Scientist: The target is the LSM domain-containing protein from Hexamita inflata.

Target sequence: MKLLSFLQGLKNQRVKIELKSHYVIEGTVSNVDAYMNVFLLNATIFNNGNELQKVDTIAIRGSTIADVQFSDDFNVDLYLSKAYSKEQAKQK

Starting nanobody sequence: QVQLQESGGGLVQAGGSLRLSCAASGNTDSIDITGWYRQAPGKEREFVAGIAPDMRFSADSVKGRFTISRDNAKNTVYLQMNSLKPEDTAVYYCAADTDSNVPAYWGQGTQVTVSS

Predicted starting complex, target first:
């Protein structure tokens, strides 16, 4: 499994992203581009648990991301199996 | 070829802690992402946590309780499980994906049982 493909599969999912700087950004993934930029809609930015601001859109460089948390109703295992199979040979 | 061996499972009371280990052998340099999955009886397997070189992933249900880490010298990924609850009872599987065109490699699983 490729990290980029994993992140791209989060499209339309609500996520919490903790940056290496320890800021937390919660929003809905609208796109993940080939350079691992993660685009969020309706995002809220937190520091130390305190809401700093809300923004309609934000782009986050993948290299600044430390942790990604997603809701329990998203079955990441099922998605990963499906996406991985599609990228590999169908049978074999 | 990658082989994975889980260890560290067992019986523990609610509120307790366990540390699971996933030791990798074989062509370990090809591993891109290593993750922990769990399956309770009668339920589908679910993702718990994962680790890539510079990024970690976790399910919301384990936030703040479970921590994934890696010791590159031992080719081992750990899952530290704190504040365990009966609903964490499951078989825990380690899985590793490589940059090749093959399915993920899976361990045989280790049982975690949390009693109330």
């Amino acid at each position: 499994m490729k990290l980029l493909s994993f992140l791209q599969g989060l499209k339309n999912q609500r996520v919490k992203i903790e940056l290496k700087s320890h800021y937390v950004i919660e929003g809905t993934v609208s796109n993940v581009d080939a350079y691992m930029n993660v685009f969020l809609l309706n995002a809220t930015i937190f520091n130390n648990g305190n809401e700093l601001q809300k923004v309609d859109t934000i782009a986050i460089r993948g290299s600044t991301i430390a942790d990604v948390q997603f809701s329990d109703d998203f079955n990441v295992d099922l998605y990963l199996s499906k996406a991985y199979s599609k990228e590999q040979a169908k049978q074999k | 070829q990658v082989q994975l061996q889980e260890s560290g499972g067992g019986l523990v009371q609610a509120g307790g802690s366990l540390r699971l280990s996933c030791a990798a052998s074989g062509n370990t340099d090809s591993i891109d992402i290593t993750g922990w999955y769990r399956q309770a009886p009668g339920k589908e397997r679910e993702f718990v946590a994962g680790i890539a070189p510079d990024m970690r992933f976790s399910a919301d249900s384990v936030k703040g309780r479970f921590t994934i880490s890696r010791d590159n010298a031992k080719n081992t990924v750990y899952l530290q499980m704190n504040s365990l609850k009966p609903e964490d009872t499951a078989v825990y599987y380690c899985a590793a994906d490589t940059d090749s065109n093959v399915p993920a490699y899976w361990g045989q699983g280790t049982q975690v049982t949390v009693s109330s």

Colleague: Every structure here, and every gain, loss or tie in binding, is computed rather than measured.

Scientist: Numbering sequentially along each chain, what happens to binding in the nanobody's D97Y mutant?

Colleague: It likely stays put. The binder's D97, in CDR3, has no lasting contact with the target. Tyrosine reaches target F6, while binder V102 and P103 settle against target A83 and L80. These added contacts bring no clear predicted benefit, so the starting design remains the incumbent, our best so far.

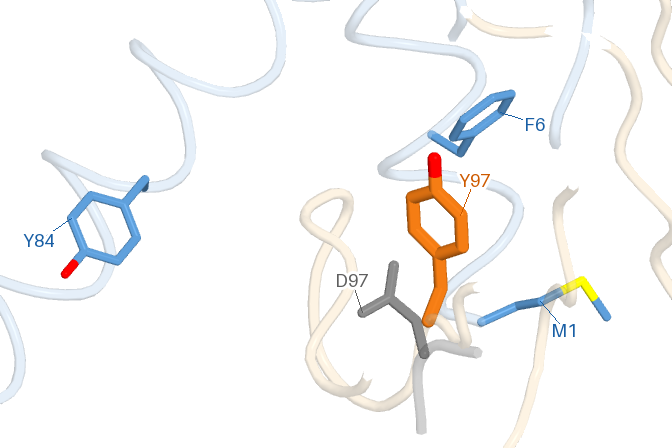
D97Y is shown with the old side chain in gray, the new one in orange, and target M1, F6 and Y84 in blue. Only one of the repeated predictions is pictured each time, with dashes for its possible hydrogen bonds; a bond that most other predictions lack is treated as absent in the text.

Scientist: Do D32N and P103K together make the binder stickier?

Colleague: No, it is predicted to be less sticky. In CDR1, residue 32 only grazes target M1, K2 and L3, whether aspartate or asparagine. In CDR3, lysine rests against target Y84, which proline only brushed, and binder D54 gains a salt bridge to target K20. The contacts don't explain the decline, and neither replacement is kept.

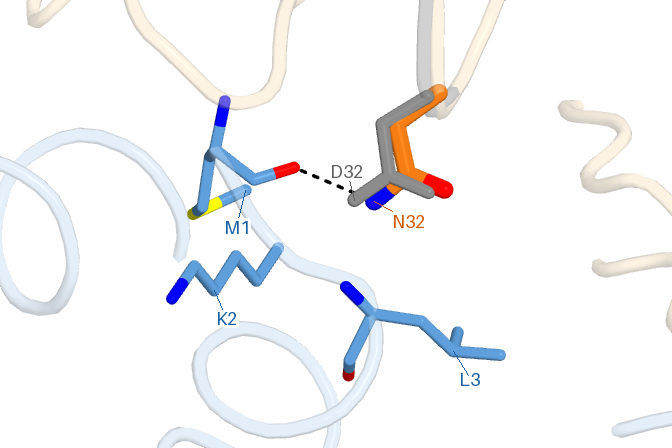
D32N is shown beside target M1, K2 and L3.

Scientist: Does pairing A52G with R56P weaken or strengthen binding?

Colleague: It greatly weakens predicted binding. In the incumbent's CDR2, A52 touches target L3, and the R56 backbone hydrogen-bonds to the backbone of target strand residues A66 and V68. The mutant cannot be placed reliably. Proline lacks the amide hydrogen used in strand pairing, and glycine removes a nonpolar contact, so either could be responsible. Both are dropped.

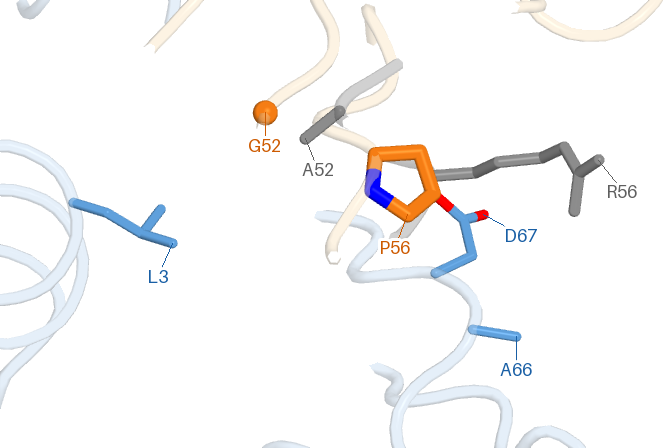
R56P and A52G appear with target L3, A66 and D67.

Scientist: Does the A104S mutant bind more tightly than the incumbent?

Colleague: No, modelled binding is essentially unchanged. Neither alanine nor serine at this CDR3 position keeps in touch with the target, so the added hydroxyl presumably has little to offer. The incumbent stays.

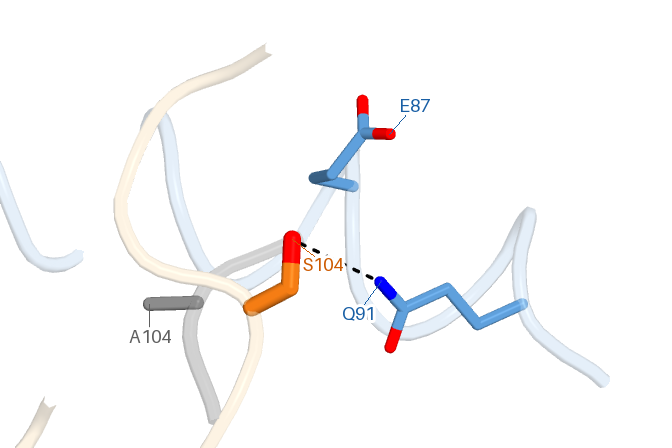
A104S is shown with target E87 and Q91, with the old binder laid onto the new pose.

Scientist: What happens to binding with I33E?

Colleague: It likely falls sharply. The binder's I33, in CDR1, lies against L3 on a target helix, and with glutamate no dependable complex emerges. Putting a carboxylate against leucine probably costs it water without supplying a polar partner. Isoleucine stays.

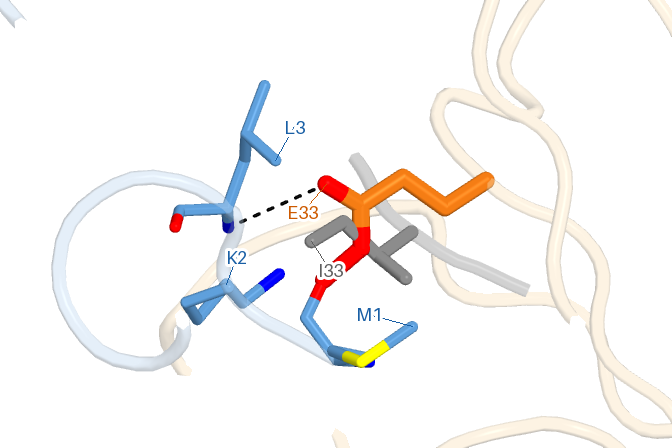
I33E is drawn with target M1, K2 and L3.

Scientist: Do F57W and S100I make the binder stickier?

Colleague: No, it is expected to be far less sticky. The binder's F57, in CDR2, nestles among target L3, F6, L7, V68 and F70, while S100 in CDR3 has no stable contact. The mutant has no convincing bound arrangement. Tryptophan may be too bulky for that hydrophobic patch between helix and strand, though S100I could also contribute. Neither is kept.

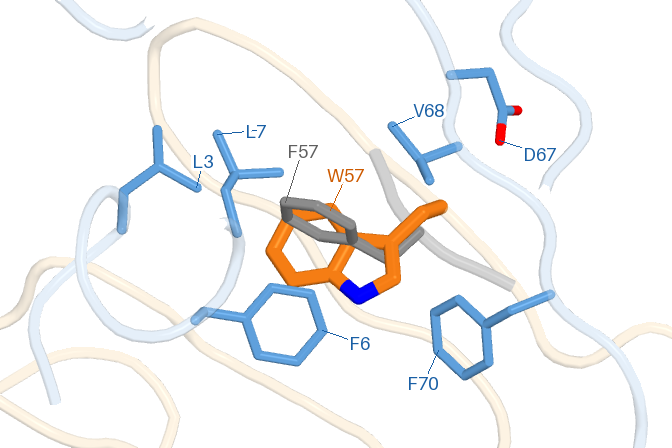
F57W is laid onto the earlier design's pose, among target L3, F6, L7, V68 and F70.

Scientist: Does R56T combined with D97Y weaken or strengthen binding?

Colleague: It strengthens predicted binding, and this pair becomes the incumbent. Threonine keeps arginine's backbone pairing with target A66 and V68, and adds hydrogen bonds to the A66 backbone and to target D67. Binder Y97 lies against target L80, where aspartate had no partner. Binder D54 also gains a salt bridge to target K20, and binder S58 a hydrogen bond to D67.

Threonine suits strands and holds a hydroxyl close to the backbone. Since D97Y alone was neutral, R56T seems to matter, but it may need the tyrosine alongside it.

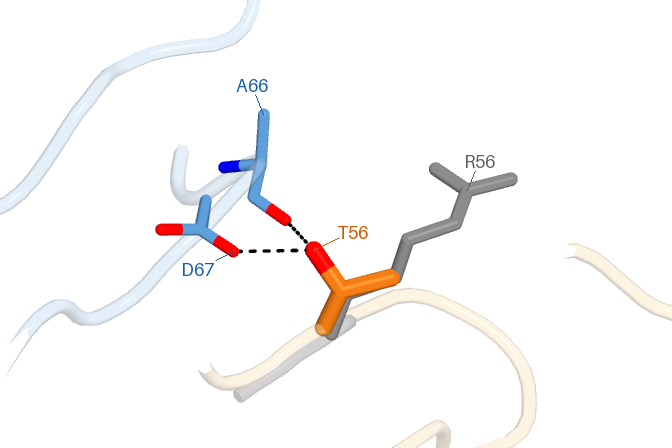
R56T is shown beside target A66 and D67.

Scientist: Does a mutant adding D54Y and S58L bind more tightly than this incumbent?

Colleague: No, computed binding is much weaker. These CDR2 replacements remove the charge that pairs with target K20 and the hydroxyl that bonds to target D67, and no trustworthy placement is found. Losing either polar contact, or adding bulk, could be the cause. Both are discarded.

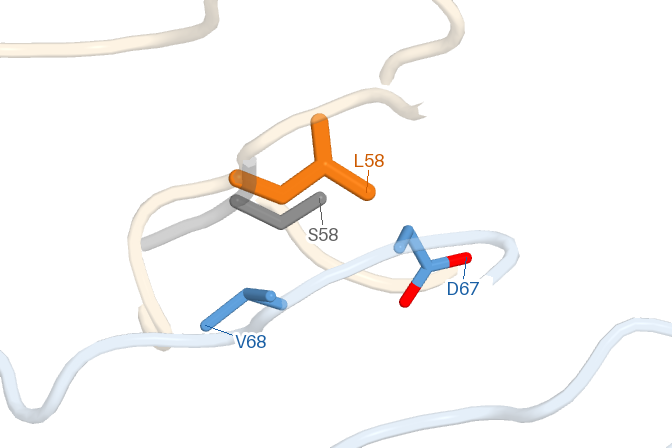
S58L appears with target D67 and V68.

Scientist: What happens to binding with S58H alone?

Colleague: It likely goes up, so H58 is carried forward. Like serine, histidine hydrogen-bonds to target D67 while its backbone pairs with target V68 and F70. Its ring may meet the carboxylate at a better distance or angle, but the partners are the same and don't establish a reason.

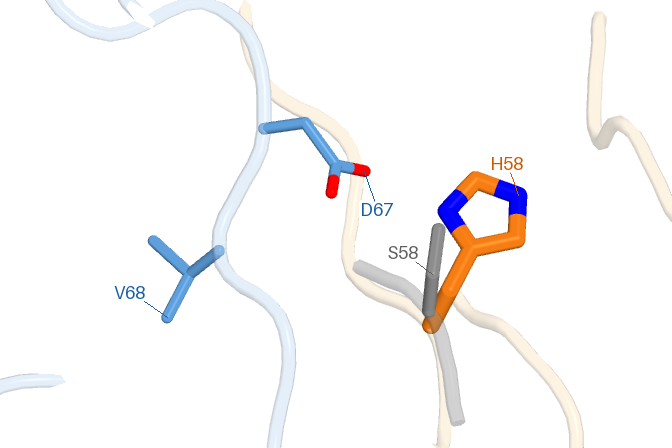
S58H is drawn beside target D67 and V68.

Scientist: Does H58R make the binder stickier?

Colleague: No, it is predicted to be far less sticky. Arginine keeps the backbone pairing and turns the hydrogen bond with target D67 into a salt bridge. Elsewhere, binder D32 meets target K2, and binder E46 and F47 gain backbone hydrogen bonds to target D77, but binder D60 and S61 lose their hydrogen bonds to target D72. Accommodating the long side chain may disturb that neighboring stretch, outweighing the charge pair. Histidine stays.

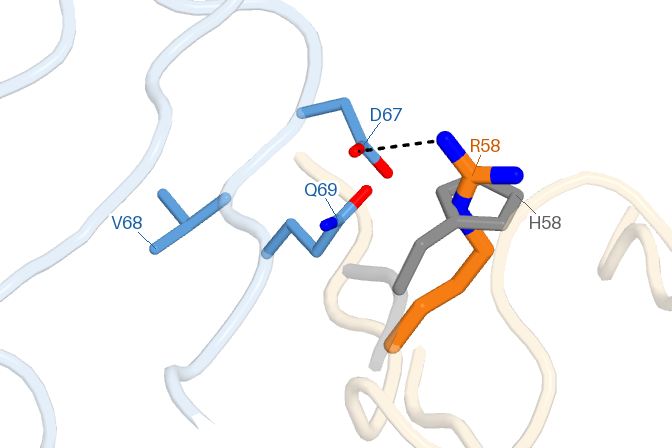
H58R is shown with target D67, V68 and Q69.

Scientist: Does V102S weaken or strengthen binding?

Colleague: It strengthens modelled binding and joins the incumbent. Valine and serine at this CDR3 position both just skim target Y84, while binder I33 picks up contact with target L3. A small polar residue may suit a largely exposed spot or let the loops settle differently, though the local contacts leave that open.

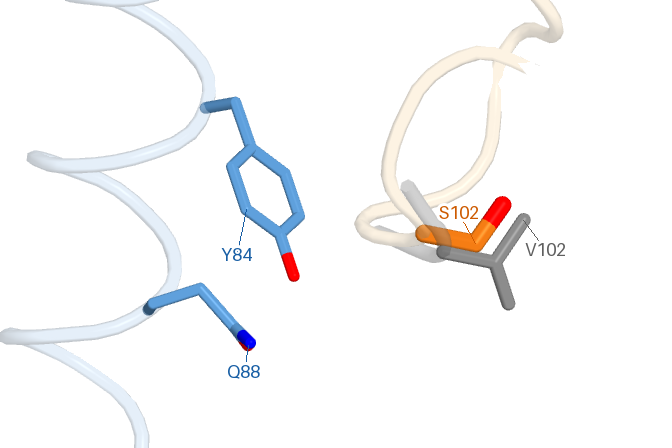
V102S appears with target Y84 and Q88.

Scientist: Does the I33Y mutant bind more tightly than the incumbent?

Colleague: No, binding is expected to be weaker. Isoleucine sits against target K2 and L3, and tyrosine trades those for target F6. Together with I33E, this suggests that the start of the target helix favors a moderately sized aliphatic partner. The binder keeps I33.

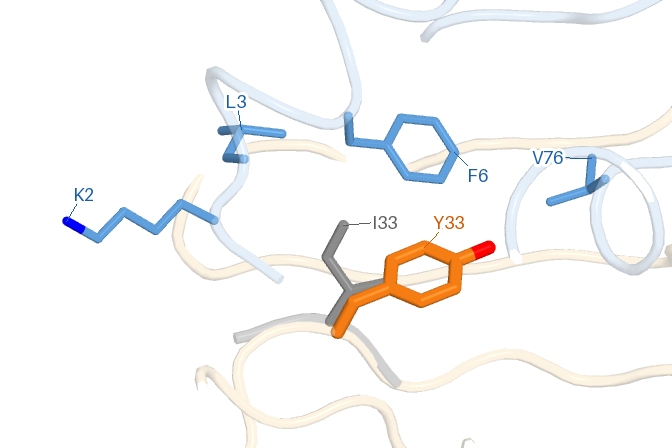
I33Y is drawn among target K2, L3, F6 and V76.

Scientist: What happens to binding with D32E and F57E?

Colleague: It likely drops steeply. In the incumbent, D32 touches target K2 and hydrogen-bonds to its backbone, while F57 contacts target L3, F6, V68 and F70. The mutant finds no reliable binding position. A charge in that hydrophobic patch is a plausible cause, although its effect can't be separated from lengthening residue 32. Neither replacement is retained.

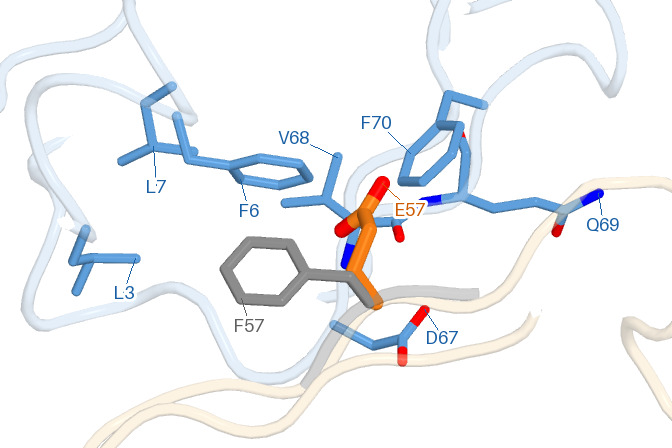
F57E is laid onto the earlier design's pose, with target L3, F6, L7, V68 and F70.

Scientist: Do D54E and H58Y make the binder stickier?

Colleague: No, less sticky, by the prediction. The binder's D54 now only brushes target K20 and I65, and the longer glutamate forms a salt bridge with K20. Tyrosine keeps the backbone pairing at 58 but leans on target D67 without histidine's hydrogen bond, and binder T56 loses its bond to D67 too.

Binder I33, Y37 and A59 gain contacts with target L80, D77 and D72, respectively. Depriving D67 of polar partners may outweigh all these gains, and the pair is dropped.

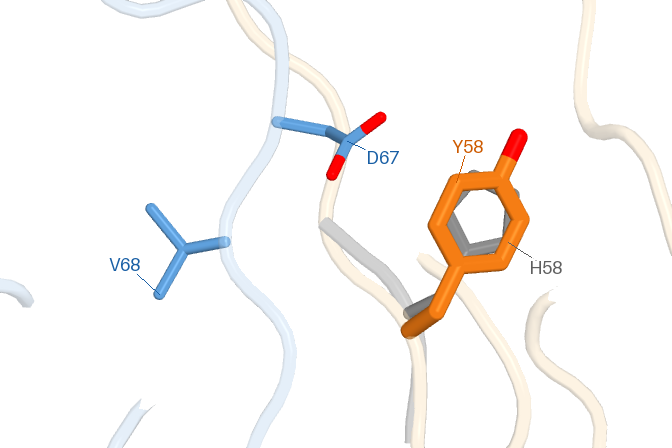
H58Y is shown beside target D67 and V68.

Scientist: Do N101T and P103A weaken or strengthen binding?

Colleague: They strengthen computed binding, and both enter the incumbent. Beforehand, these CDR3 residues rest on the target, N101 on E87 and P103 on Y84. Now T101 makes a backbone hydrogen bond to target K2, A103 has no persistent contact, and binder A59 meets target F70. Removing proline might free the loop to approach the target's N-terminus, but neither replacement can be credited alone.

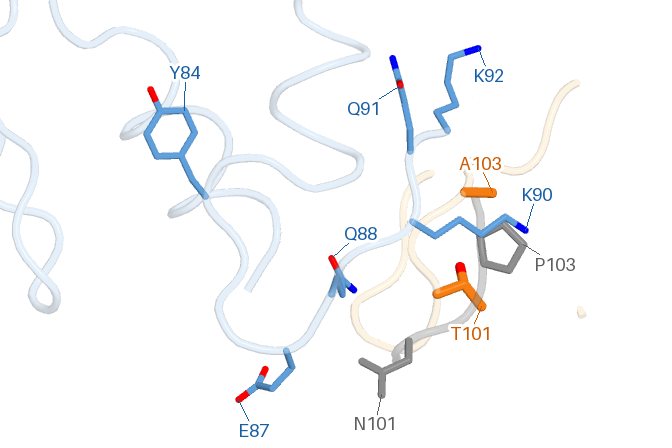
N101T and P103A appear with target Y84, E87, Q88, K90, Q91 and K92.

Scientist: Does the D32M mutant bind more tightly than that incumbent?

Colleague: No, predicted binding is weaker. Aspartate touches target K2 and hydrogen-bonds to the backbone of K2 and L3, whereas methionine merely grazes target M1. The binder shifts: its T98 pairs with the M1 backbone and its S102 meets target Y84, but its I33 leaves K2 and L3, and its A59 leaves target F70. Aspartate probably caps the exposed amides at the start of the helix, a job methionine does poorly. D32 stays.

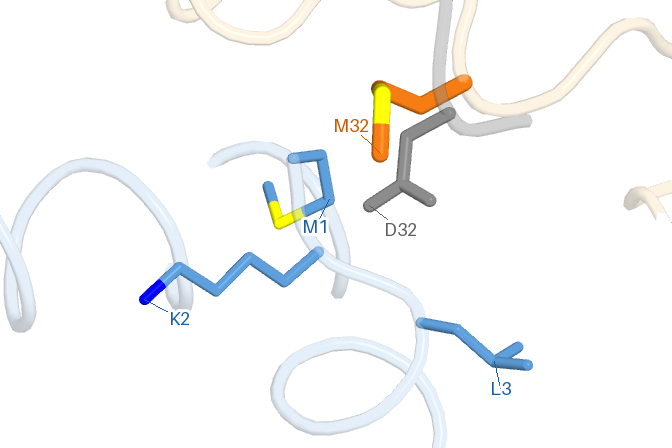
D32M is drawn with target M1, K2 and L3.

Scientist: What happens to binding with Y97L?

Colleague: It likely goes down. The binder's tyrosine now lies against target K2 and L80 and hydrogen-bonds to target D77. Leucine keeps only the K2 contact, and binder A59 loses target F70. Tyrosine's reach and hydroxyl appear useful in this setting, even though introducing it into the starting design made little difference. Y97 stays.

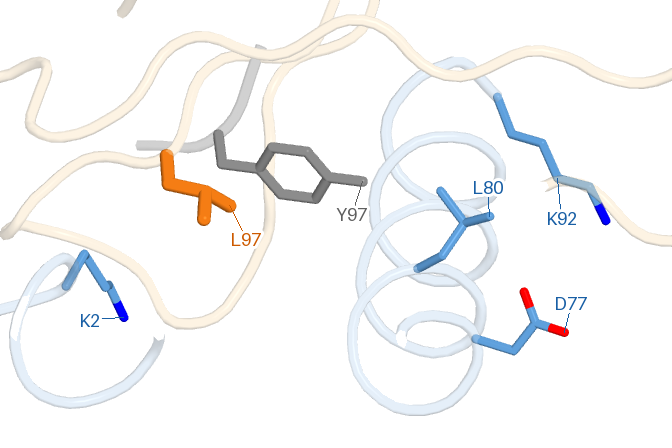
Y97L is shown among target K2, D77, L80 and K92.

Scientist: Which design comes out best overall?

Colleague: The one carrying R56T, S58H, D97Y, N101T, V102S and P103A. It is predicted to bind far better than the start, and its interface is modelled with confidence.

Final sequence: QVQLQESGGGLVQAGGSLRLSCAASGNTDSIDITGWYRQAPGKEREFVAGIAPDMTFHADSVKGRFTISRDNAKNTVYLQMNSLKPEDTAVYYCAAYTDSTSAAYWGQGTQVTVSS

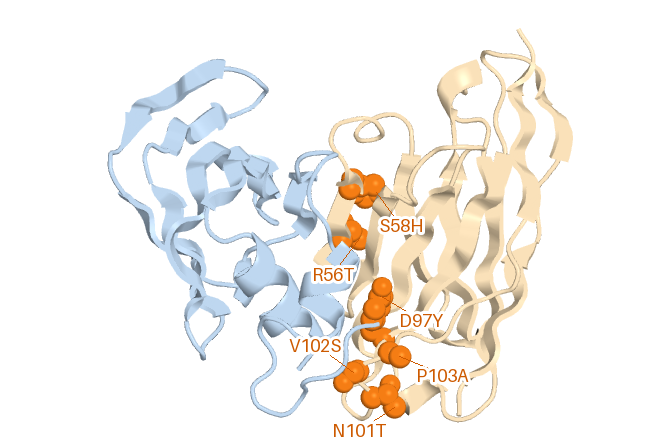
The final complex has the target in pale blue and the binder in pale orange, with side chains that differ from the start as orange spheres.

Scientist: So what does this target want from a binder?

Colleague: The predictions favor a binder that extends the target's sheet, with the backbones of binder residues 56, 58 and 60 pairing along target A66, V68 and F70. Target D67 is best served by compact hydrogen-bonding partners, here T56 and H58. Alongside, the hydrophobic patch around target L3, F6 and F70 takes the binder's F57, supported by its I33, F47, A52 and M55.

Around that core, they favor aspartate at binder position 32 for the start of the target helix, tyrosine at 97 to span target K2, D77 and L80, and the small CDR3 residues T101, S102 and A103. The framework supplies polar contacts, with Y37 and R45 meeting target D77, S61 meeting target D72, and K63 meeting target E18 and D67.

They disfavor glutamate or tyrosine at binder position 33, methionine at 32, arginine at 58 and leucine at 97. Proline at 56, tryptophan or glutamate at 57, and leucine or tyrosine at 58 also look risky, though each appears only alongside another replacement. An added salt bridge seems a poor trade when it comes at the cost of the hydrogen bonds along the target's strand and the loop that follows it.